Minibinder mutations against a Brachyspira PRD domain-containing protein

A phenylalanine in a target loop is the landmark of this site, with aromatic and acidic residues on the helices nearby. The target is a PRD domain-containing protein from Brachyspira, possibly a single domain of it, and the binder has 94 residues. Every structure and outcome here is a computed prediction, and none comes from an experiment.

Target sequence: MIIKKILNNNVVASTSENGQEIIVVGNGIGFRQKAGQEIDDKKIDKIFRMDTEASTDKLKQLFIEVKIESINASSEIIEYAKKNLKKDLNKNIYITLTDHIDFAIERFEKRIDFRNALYWEIRKIYKKEFEIGQYALNIIEKHFSIRLPEEEAAAIATHIVNAEYDGNMSHTESMIGIVKESINVVSLFVGKQLDEDSLDYQRFVTHLLFFAQRIIEKKFLEVKSNVLADTIKNEYPEEYKCAIKISDLLSREYGIEIGDEEITFLAVHIIRVVS

Starting binder: QEDRYYLIRKLLRFLGKASRKKRRKILEKFAKANPKVAFFFYTLVTFYLIYGNDDYDDDDGYNDPDYRFGDDEFSDDFDDDGDDFDELLELLLR

Predicted starting complex, target first:
Amino acid sequence: MIIKKILNNNVVASTSENGQEIIVVGNGIGFRQKAGQEIDDKKIDKIFRMDTEASTDKLKQLFIEVKIESINASSEIIEYAKKNLKKDLNKNIYITLTDHIDFAIERFEKRIDFRNALYWEIRKIYKKEFEIGQYALNIIEKHFSIRLPEEEAAAIATHIVNAEYDGNMSHTESMIGIVKESINVVSLFVGKQLDEDSLDYQRFVTHLLFFAQRIIEKKFLEVKSNVLADTIKNEYPEEYKCAIKISDLLSREYGIEIGDEEITFLAVHIIRVVS
Amino acid sequence: QEDRYYLIRKLLRFLGKASRKKRRKILEKFAKANPKVAFFFYTLVTFYLIYGNDDYDDDDGYNDPDYRFGDDEFSDDFDDDGDDFDELLELLLR
């Protein structure tokens, strides 16, 4: 393999046998090297090939800026995730997860506190991916000697979930639209604007984002028991009616039918934001 | 009200075009002011990077197809949008 371009000391661009650009990673693989020289095969840790030229360019820009340990940790996590889910993942996860891990280490070292308001929802809804995220914390500790908090397991799970599905701009716009319209329904229910500066409001918006993602991808909550739904119907009938209005909006505007567990999910979070 | 969603959507488009260093600085500033919602904001940016692959003529992404404010010809003609970003961030953090 011939070096096409030195990206940094640990990352070079090359060309495969069929002429497609590849990214080659290894400690010192680019150190004191120049374009046109052969790659030292003994230094190769991993070779990356993306599906498009655009995603290859995004990967190159990322790998110039991040630590090689972030690249190696994310690759190990992604391979573990593929084996445990028994499915392939969208290759954009090499971009998003590597960036996330590199930034999470930076945040930890700077003592910048990110909280994950959706920790329990992710753990409940995406149980397999959350367990992979927990194991990922062990992999990250192996590479960095840093133990990230459990909130990061949920964040890592989110990256894995997103990579199980191909996204596009219409998907993102639909999610934002569902969130916007759901908040409008709640505002009409209470007869005033919600306090948009409150943490309860911002937590509610975050819950609605994950709700919107689930229903667009048709990964609805499973019906387990009606005890919670019955309790909410009896104790919080107006908030439950508000959740039904959101359900009606989804049916009318998006052609999406949601079941009682999703309505109950909405009602629980409506209760929290309007109290 | 619905202005918050336009602001969030505009902010996501701005962040999607920004460099990685700039996005991280913005997220750090946001997290220092409001750590409980930092993952909310980061999640939005992550979804936009994965699912929001805009083409470059997505300026009419408003719900009003006749609206052409996206031309921005009445301010600085050479696309200095730094003040617009700071204004959007201030409104979001309020």
């Amino acid at each position: 393999m011939i070096i096409k371009k030195i990206l940094n000391n640990n990352v070079v661009a090359s060309t495969s046998e069929n002429g497609q650009e590849i990214i080659v990673v290894g400690n010192g693989i680019g150190f004191r090297q120049k374009a046109g020289q052969e790659i030292d095969d003994k230094k190769i840790d991993k070779i990356f090939r993306m599906d498009t030229e655009a995603s290859t360019d995004k990967l190159k820009q990322l790998f110039i800026e991040v630590k090689i340990e972030s690249i190696n940790a994310s690759s190990e996590i992604i391979e573990y995730a593929k084996k445990n889910l028994k499915k392939d993942l969208n290759k954009n996860i090499y971009i998003t997860l590597t960036d996330h891990i590199d930034f999470a280490i930076e945040r930890f070292e700077k003592r910048i506190d990110f909280r994950n308001a959706l920790y329990w929802e992710i753990r409940k809804i995406y149980k397999k991916e959350f367990e992979i995220g927990q194991y990922a914390l062990n992999i990250i500790e192996k590479h960095f000697s840093i133990r990230l908090p459990e909130e990061e397991a949920a964040a890592i799970a989110t990256h894995i979930v997103n990579a199980e599905y191909d996204g596009n701009m219409s998907h993102t716009e639909s999610m934002i639209g569902i969130v916007k319209e759901s908040i409008n329904v709640v505002s009409l229910f209470v007869g005033k604007q919600l306090d948009e500066d409150s943490l309860d409001y911002q937590r509610f918006v975050t819950h609605l984002l994950f709700f919107a993602q689930r229903i667009i991808e048709k990964k609805f909550l499973e019906v387990k028991s009606n005890v919670l739904a019955d309790t909410i119907k009896n104790e919080y009938p107006e908030e439950y009616k508000c959740a039904i209005k959101i359900s009606d909006l989804l049916s009318r505007e998006y052609g999406i039918e949601i079941g009682d567990e999703e309505i109950t999910f909405l009602a629980v979070h409506i209760i929290r934001v309007v109290s | 009200q619905e202005d918050r969603y336009y602001l969030i959507r505009k902010l996501l488009r701005f962040l999607g075009k920004a460099s990685r260093k700039k996005r991280r600085k913005i997220l750090e500033k946001f997290a220092k002011a409001n750590p409980k919602v930092a993952f909310f904001f980061y999640t939005l940016v992550t979804f936009y990077l994965i699912y929001g692959n805009d083409d470059y003529d997505d300026d009419d992404g408003y719900n009003d197809p006749d609206y052409r404010f996206g031309d921005d010809e009445f301010s600085d003609d050479f696309d200095d949008d730094g003040d617009d970003f700071d204004e959007l961030l201030e409104l979001l953090l309020r």

The landmark is target F114, which the binder meets with helices 2 and 3. In each round a script mutates the best binder so far, called the reference, and the variant is compared with it. Mutated positions always belong to the binder, and the residues they touch belong to the target.

1. F39H/F47T changes two phenylalanines in helix 3. F39 lies against target F114, R115, N116 and A155, and F47 against T158 and N162. The variant is predicted to bind better and becomes the reference. H39 keeps those neighbours and adds a hydrogen bond to the F114 backbone, while T47 hydrogen bonds to N162. Binder Y42 also gains a hydrogen bond to target D99. Polar side chains probably suit these partly polar surfaces, though neither mutation is tested alone.

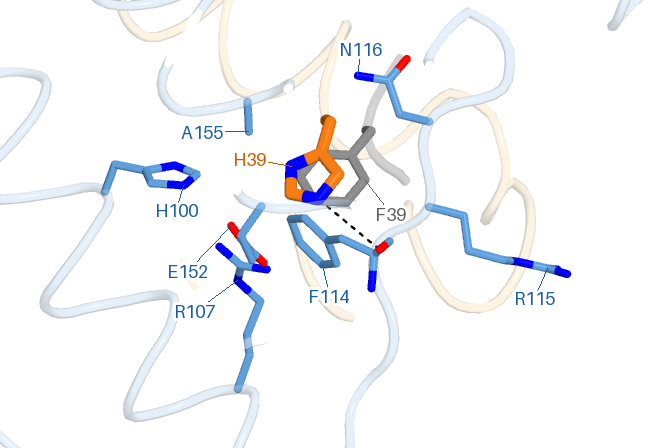
F39H beside target F114, R115, N116 and A155, with the old side chain in gray, the new one in orange and target residues in blue. Each close-up shows one of several predicted models, with close polar atoms joined by dashes; the discussion ignores those that don't recur across predictions.

2. R20K/R24A alters helix 2. R20 touches target L62 and forms a salt bridge with E65. R24 pairs with D99, D102 and E106, hydrogen bonds to the D99 backbone and rests on F103. Predicted binding is far weaker, and the variant has no reliable placement on the target. Lysine keeps its charge, so the likelier cause is alanine leaving the acidic cluster without a partner.

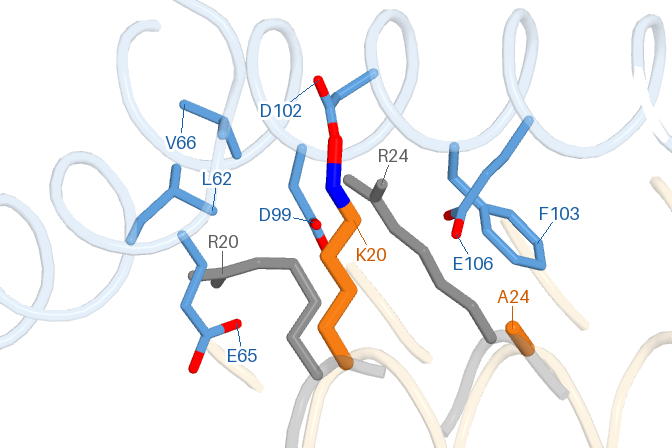
R20K/R24A with target L62, E65, D99, D102, F103 and E106.

3. N34V/Y56H changes two loop residues. N34 has no lasting contact, whereas Y56 lies on target M169 and E173 and hydrogen bonds to E173. This variant is predicted to bind worse. Neither new residue holds a contact, which suggests that histidine cannot reproduce the reach of tyrosine.

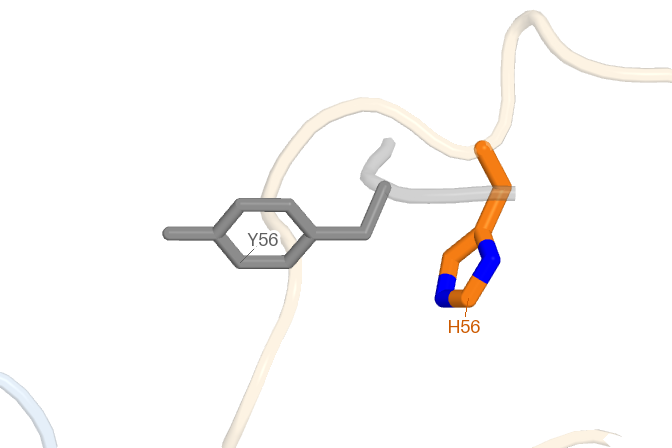
Y56H, with the old binder laid onto the new pose and no target residue close enough to draw.

4. E28P/I50V touches both helices. E28 in helix 2 covers target F103 and I112 and pairs with K110, although it is close to the like-charged E106. I50 in helix 3 contacts N92, I95 and T96. Predicted binding weakens, and the pose becomes uncertain. Proline removes the salt bridge and may distort the helix, and the share due to valine is unknown.

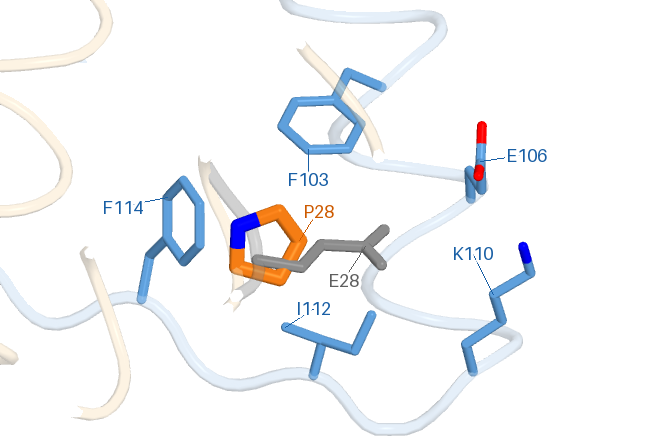
E28P near target F103, E106, K110 and I112.

5. Y42R/Y51P replaces two tyrosines in helix 3. Y42 sits against target H100 and F103, with hydrogen bonds to D99 and the H100 backbone. Y51 lies among N90, N92, D166 and G167. The pair is predicted to bind far worse, with no dependable pose. Losing both rings probably removes much of this helix's packing, and proline may also disturb its end.

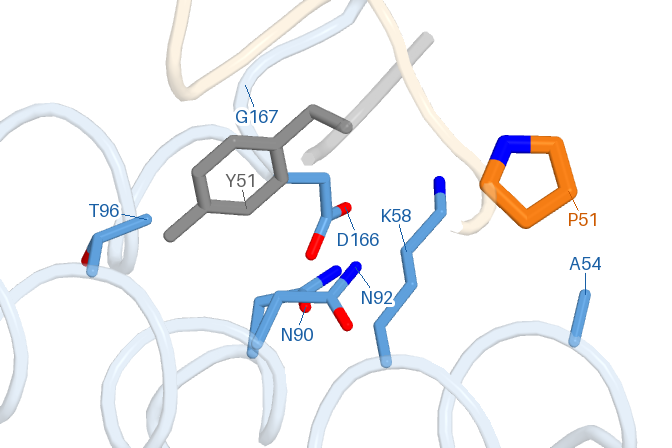
Y51P laid onto the earlier design's pose, with target N90, N92, D166 and G167.

6. I8V/E28D/H39Q/Y42F spans three helices. I8 in helix 1 touches target I176, E28 pairs with K110, H39 bonds to the F114 backbone, and Y42 bonds to D99 and H100. Predicted binding is weaker, and the binder's position is unresolved. Although each change is modest, aspartate shortens the reach to K110 and phenylalanine lacks the hydroxyl of Y42. Any of the four could contribute.

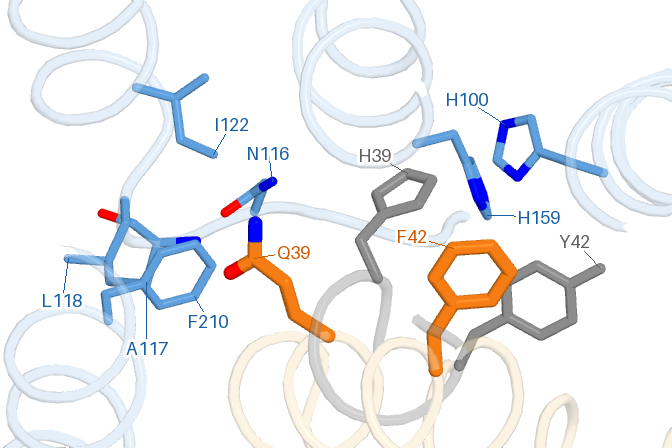
H39Q/Y42F laid onto the earlier design's pose, with target H100, N116, A117 and H159.

7. P35M/Y56K changes the start of helix 3 and the loop after it. P35 rests on target R115, with a hydrogen bond between their backbones, and Y56 contacts M169 and E173. The variant is predicted to bind worse and does not settle into a clear pose. Proline may help shape the backbone that meets R115. Lysine could in principle pair with E173, but there is no sign that it makes up for the tyrosine.

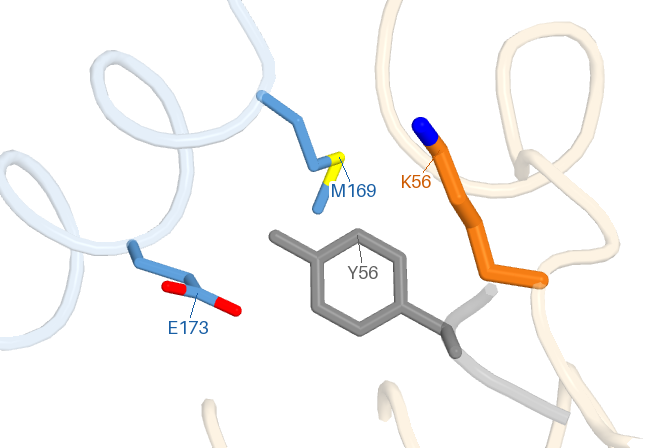
Y56K laid onto the earlier design's pose, beside target M169 and E173.

8. E28S/A31E moves an acidic side chain along helix 2. E28 is the partner of target K110, and A31 sits directly against F114. Predicted binding is far weaker, with no trustworthy pose. Serine gives up the salt bridge, and glutamate probably crowds a charge against the aromatic ring.

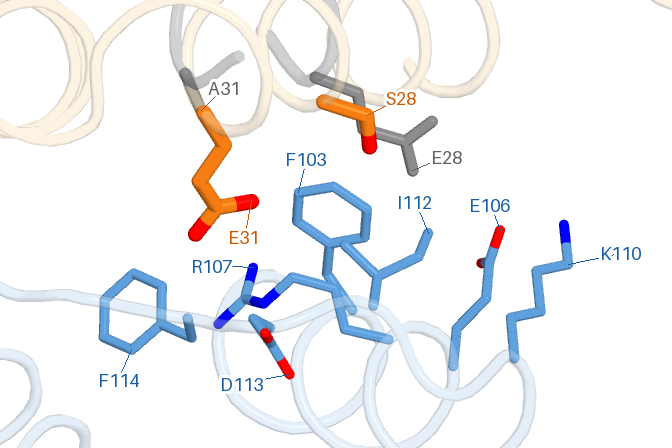
E28S/A31E with target F103, E106, K110, I112 and F114.

9. N34Y/P35W puts large aromatics at the entry to helix 3. N34 makes no regular contact, and P35 meets target R115. The result is weaker predicted binding and an ill-defined pose. As in round 7, a bulkier residue at 35 may upset the backbone contact, though both rounds carry a second mutation.

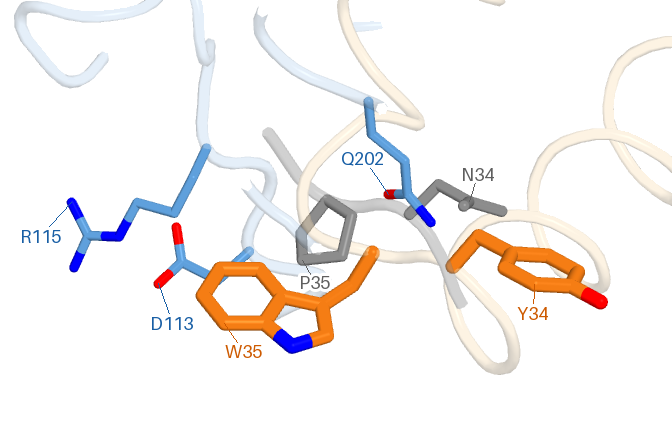
N34Y/P35W near target D113, R115 and Q202.

10. A31V/L44A enlarges the helix 2 residue facing target F114 and trims the helix 3 residue touching T172. The variant is predicted to bind worse, and its placement is unreliable. Together with round 8, this suggests little spare room at position 31, but the lost leucine contact may matter too.

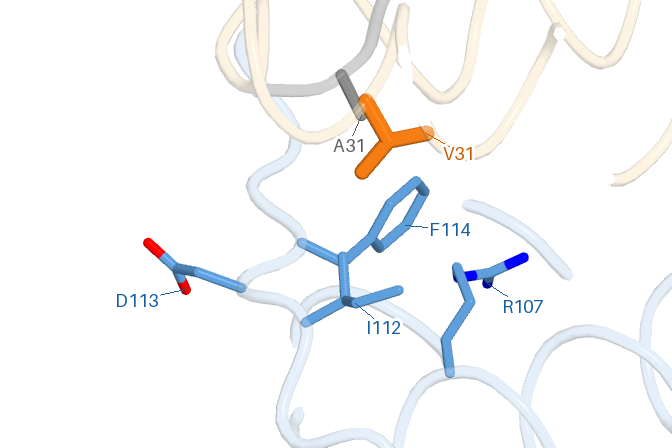
A31V beside target I112, D113 and F114.

11. R24P/V37S changes the arginine that engages target D99, D102 and E106, along with a helix 3 valine that only grazes R115 and T206. Predicted binding is far weaker, and no firm pose emerges. The arginine is the likelier cause, since proline removes its charge and also tends to break helices.

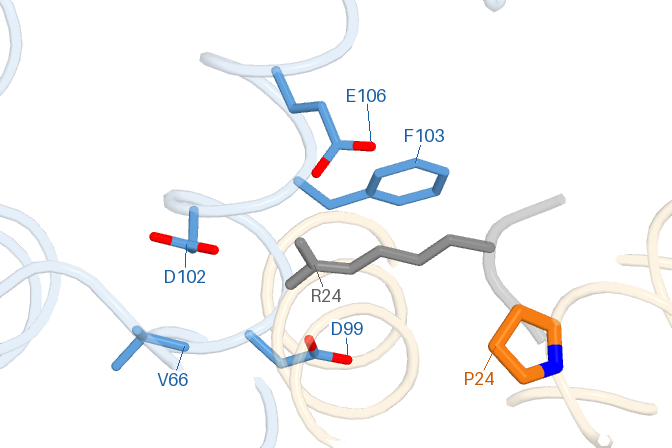
R24P laid onto the earlier design's pose, with target D99, D102, F103 and E106.

12. R24W/L27R/A38S/R94G again replaces the partner of the acidic cluster. L27 in helix 2 lies on target F103, A38 in helix 3 on F114, and the terminal R94 on E196. This variant is predicted to bind far worse and cannot be placed with confidence. Tryptophan cannot form salt bridges, and two nonpolar contacts receive polar side chains. Every variant lacking R24 has a large predicted loss, though none isolates it.

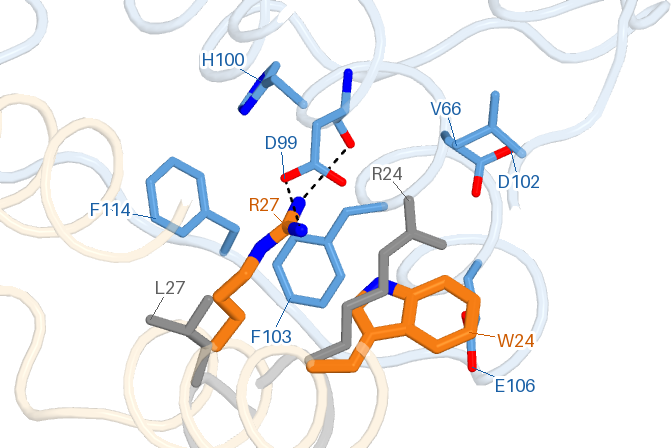
R24W/L27R among target D99, D102, F103, E106 and F114.

13. H39F/L93K restores the original phenylalanine where H39 hydrogen bonds to the target F114 backbone. L93, in helix 5, has no stable contact. Predicted binding is weaker. F39 touches a wider area, including H100, E151 and E152, but loses the hydrogen bond, and binder Y56 leaves M169 and E173. K93 stays out of contact, so the result points to histidine suiting position 39, although an indirect effect of lysine remains possible.

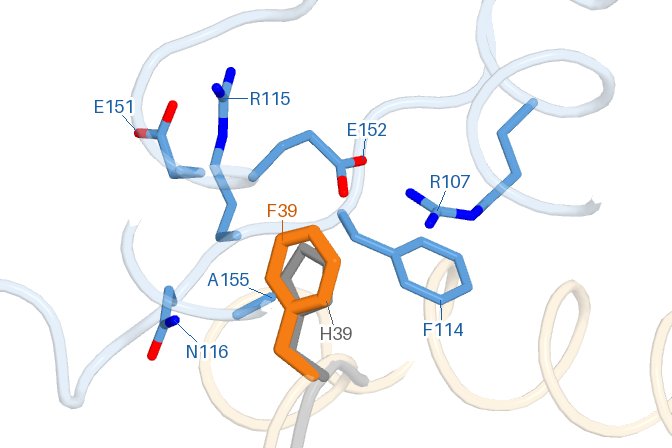
H39F with target F114, R115, N116, E151, E152 and A155.

14. F40Y/L44H changes neighbouring turns of helix 3. F40 lies on target L209 and F210, and L44 on T172. The variant is predicted to bind far better and becomes the reference. The pose shifts: H44 lies against M169, S170 and E173 and hydrogen bonds to E173, which Y40 just brushes. Binder P35 gains contact with target F114, while helix 1 gives up contacts with I176, G177 and E173. The new histidine contacts are a plausible cause, but they cannot be separated from the tyrosine or the shift.

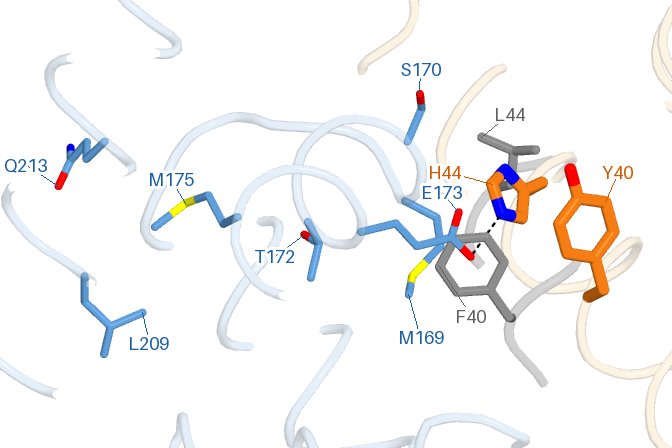
F40Y/L44H with target M169, S170, T172, E173 and L209.

15. K36E/T43M/I50A/D57M runs along helix 3 and into the next loop. K36 touches target R115, T43 touches M169, I50 contacts N92, I95 and T96, and D57 has no consistent partner. Predicted binding is stronger, and all four mutations join the reference. E36 lies against R115 and A117, and M43 extends to T158 and H159 while keeping M169. A50 retains I95, and its backbone hydrogen bonds to K58 and N92. M57 makes no lasting contact. Methionine may fill space at 43, alanine may let the backbone approach, and glutamate removes a like charge beside R115, but their shares are unknown.

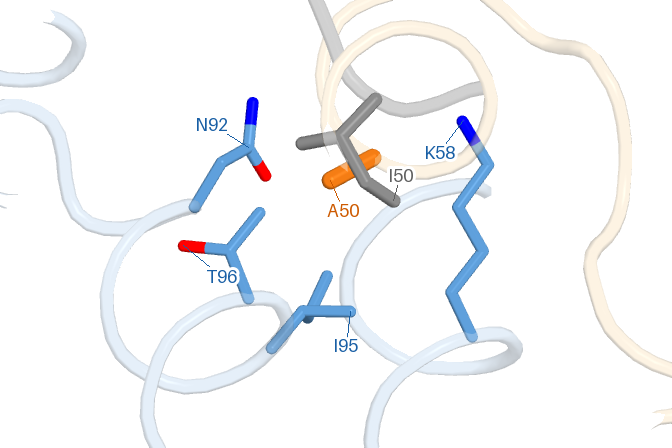
I50A beside target K58, N92, I95 and T96.

16. G52R/Y67E changes two loop residues, neither in steady contact with the target. Predicted binding is about the same, so the reference is unchanged. The R52 backbone hydrogen bonds to target K58, and E67 finds no partner. Binder T47 loses its hydrogen bond to N162, and binder N53 its contacts with D166 and N168, so gains and losses may cancel.

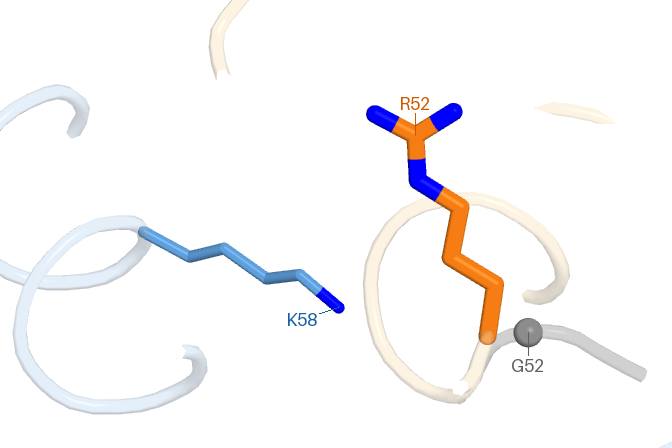
G52R beside target K58.

The best design overall comes from round 15 and carries K36E/F39H/F40Y/T43M/L44H/F47T/I50A/D57M. It is predicted to bind far better than the starting binder, with a confidently modelled interface.

Final binder: QEDRYYLIRKLLRFLGKASRKKRRKILEKFAKANPEVAHYFYMHVTTYLAYGNDDYMDDDGYNDPDYRFGDDEFSDDFDDDGDDFDELLELLLR

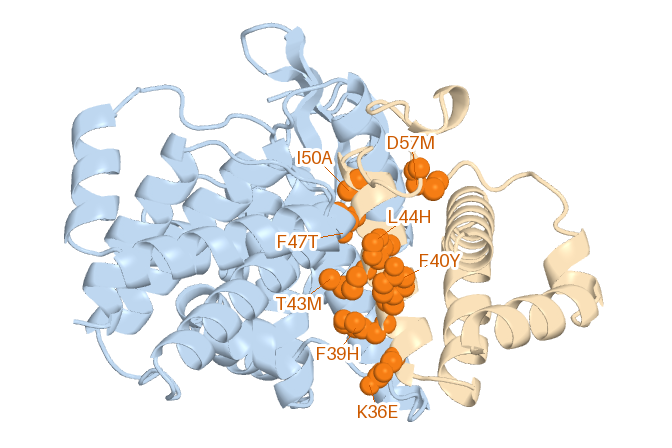
The whole final complex, with the target in pale blue, the binder in pale orange and the side chains that differ from the start as orange spheres.

On helix 2, the predictions favor charges that complement the target: R24 for target D99, D102 and E106, R20 for E65 and D99, and E28 for K110. Around target F103 and F114 they favor close nonpolar packing, with binder L27 on the former and small alanines at 31 and 38 on the latter. Binder P35 meets the R115 backbone, and Y42 supplies both a ring and a hydroxyl near target D99 and H100.

Along the rest of helix 3, the predictions favor side chains that both pack and hydrogen bond: H39 at the target F114 to N116 loop, H44 at E173, T47 at N162 and Y51 near N92 and I93. They also favor a design with a long nonpolar residue at 43 and a small one at 50. Binder N53, D54 and D55 add polar contacts with the target's D166 to H171 stretch.

The changes to avoid appear to be removing R24, shortening E28, enlarging A31 or P35, replacing Y42 or Y56, and putting new prolines into the contact helices. Every round combines mutations, so these preferences for single positions remain inferences.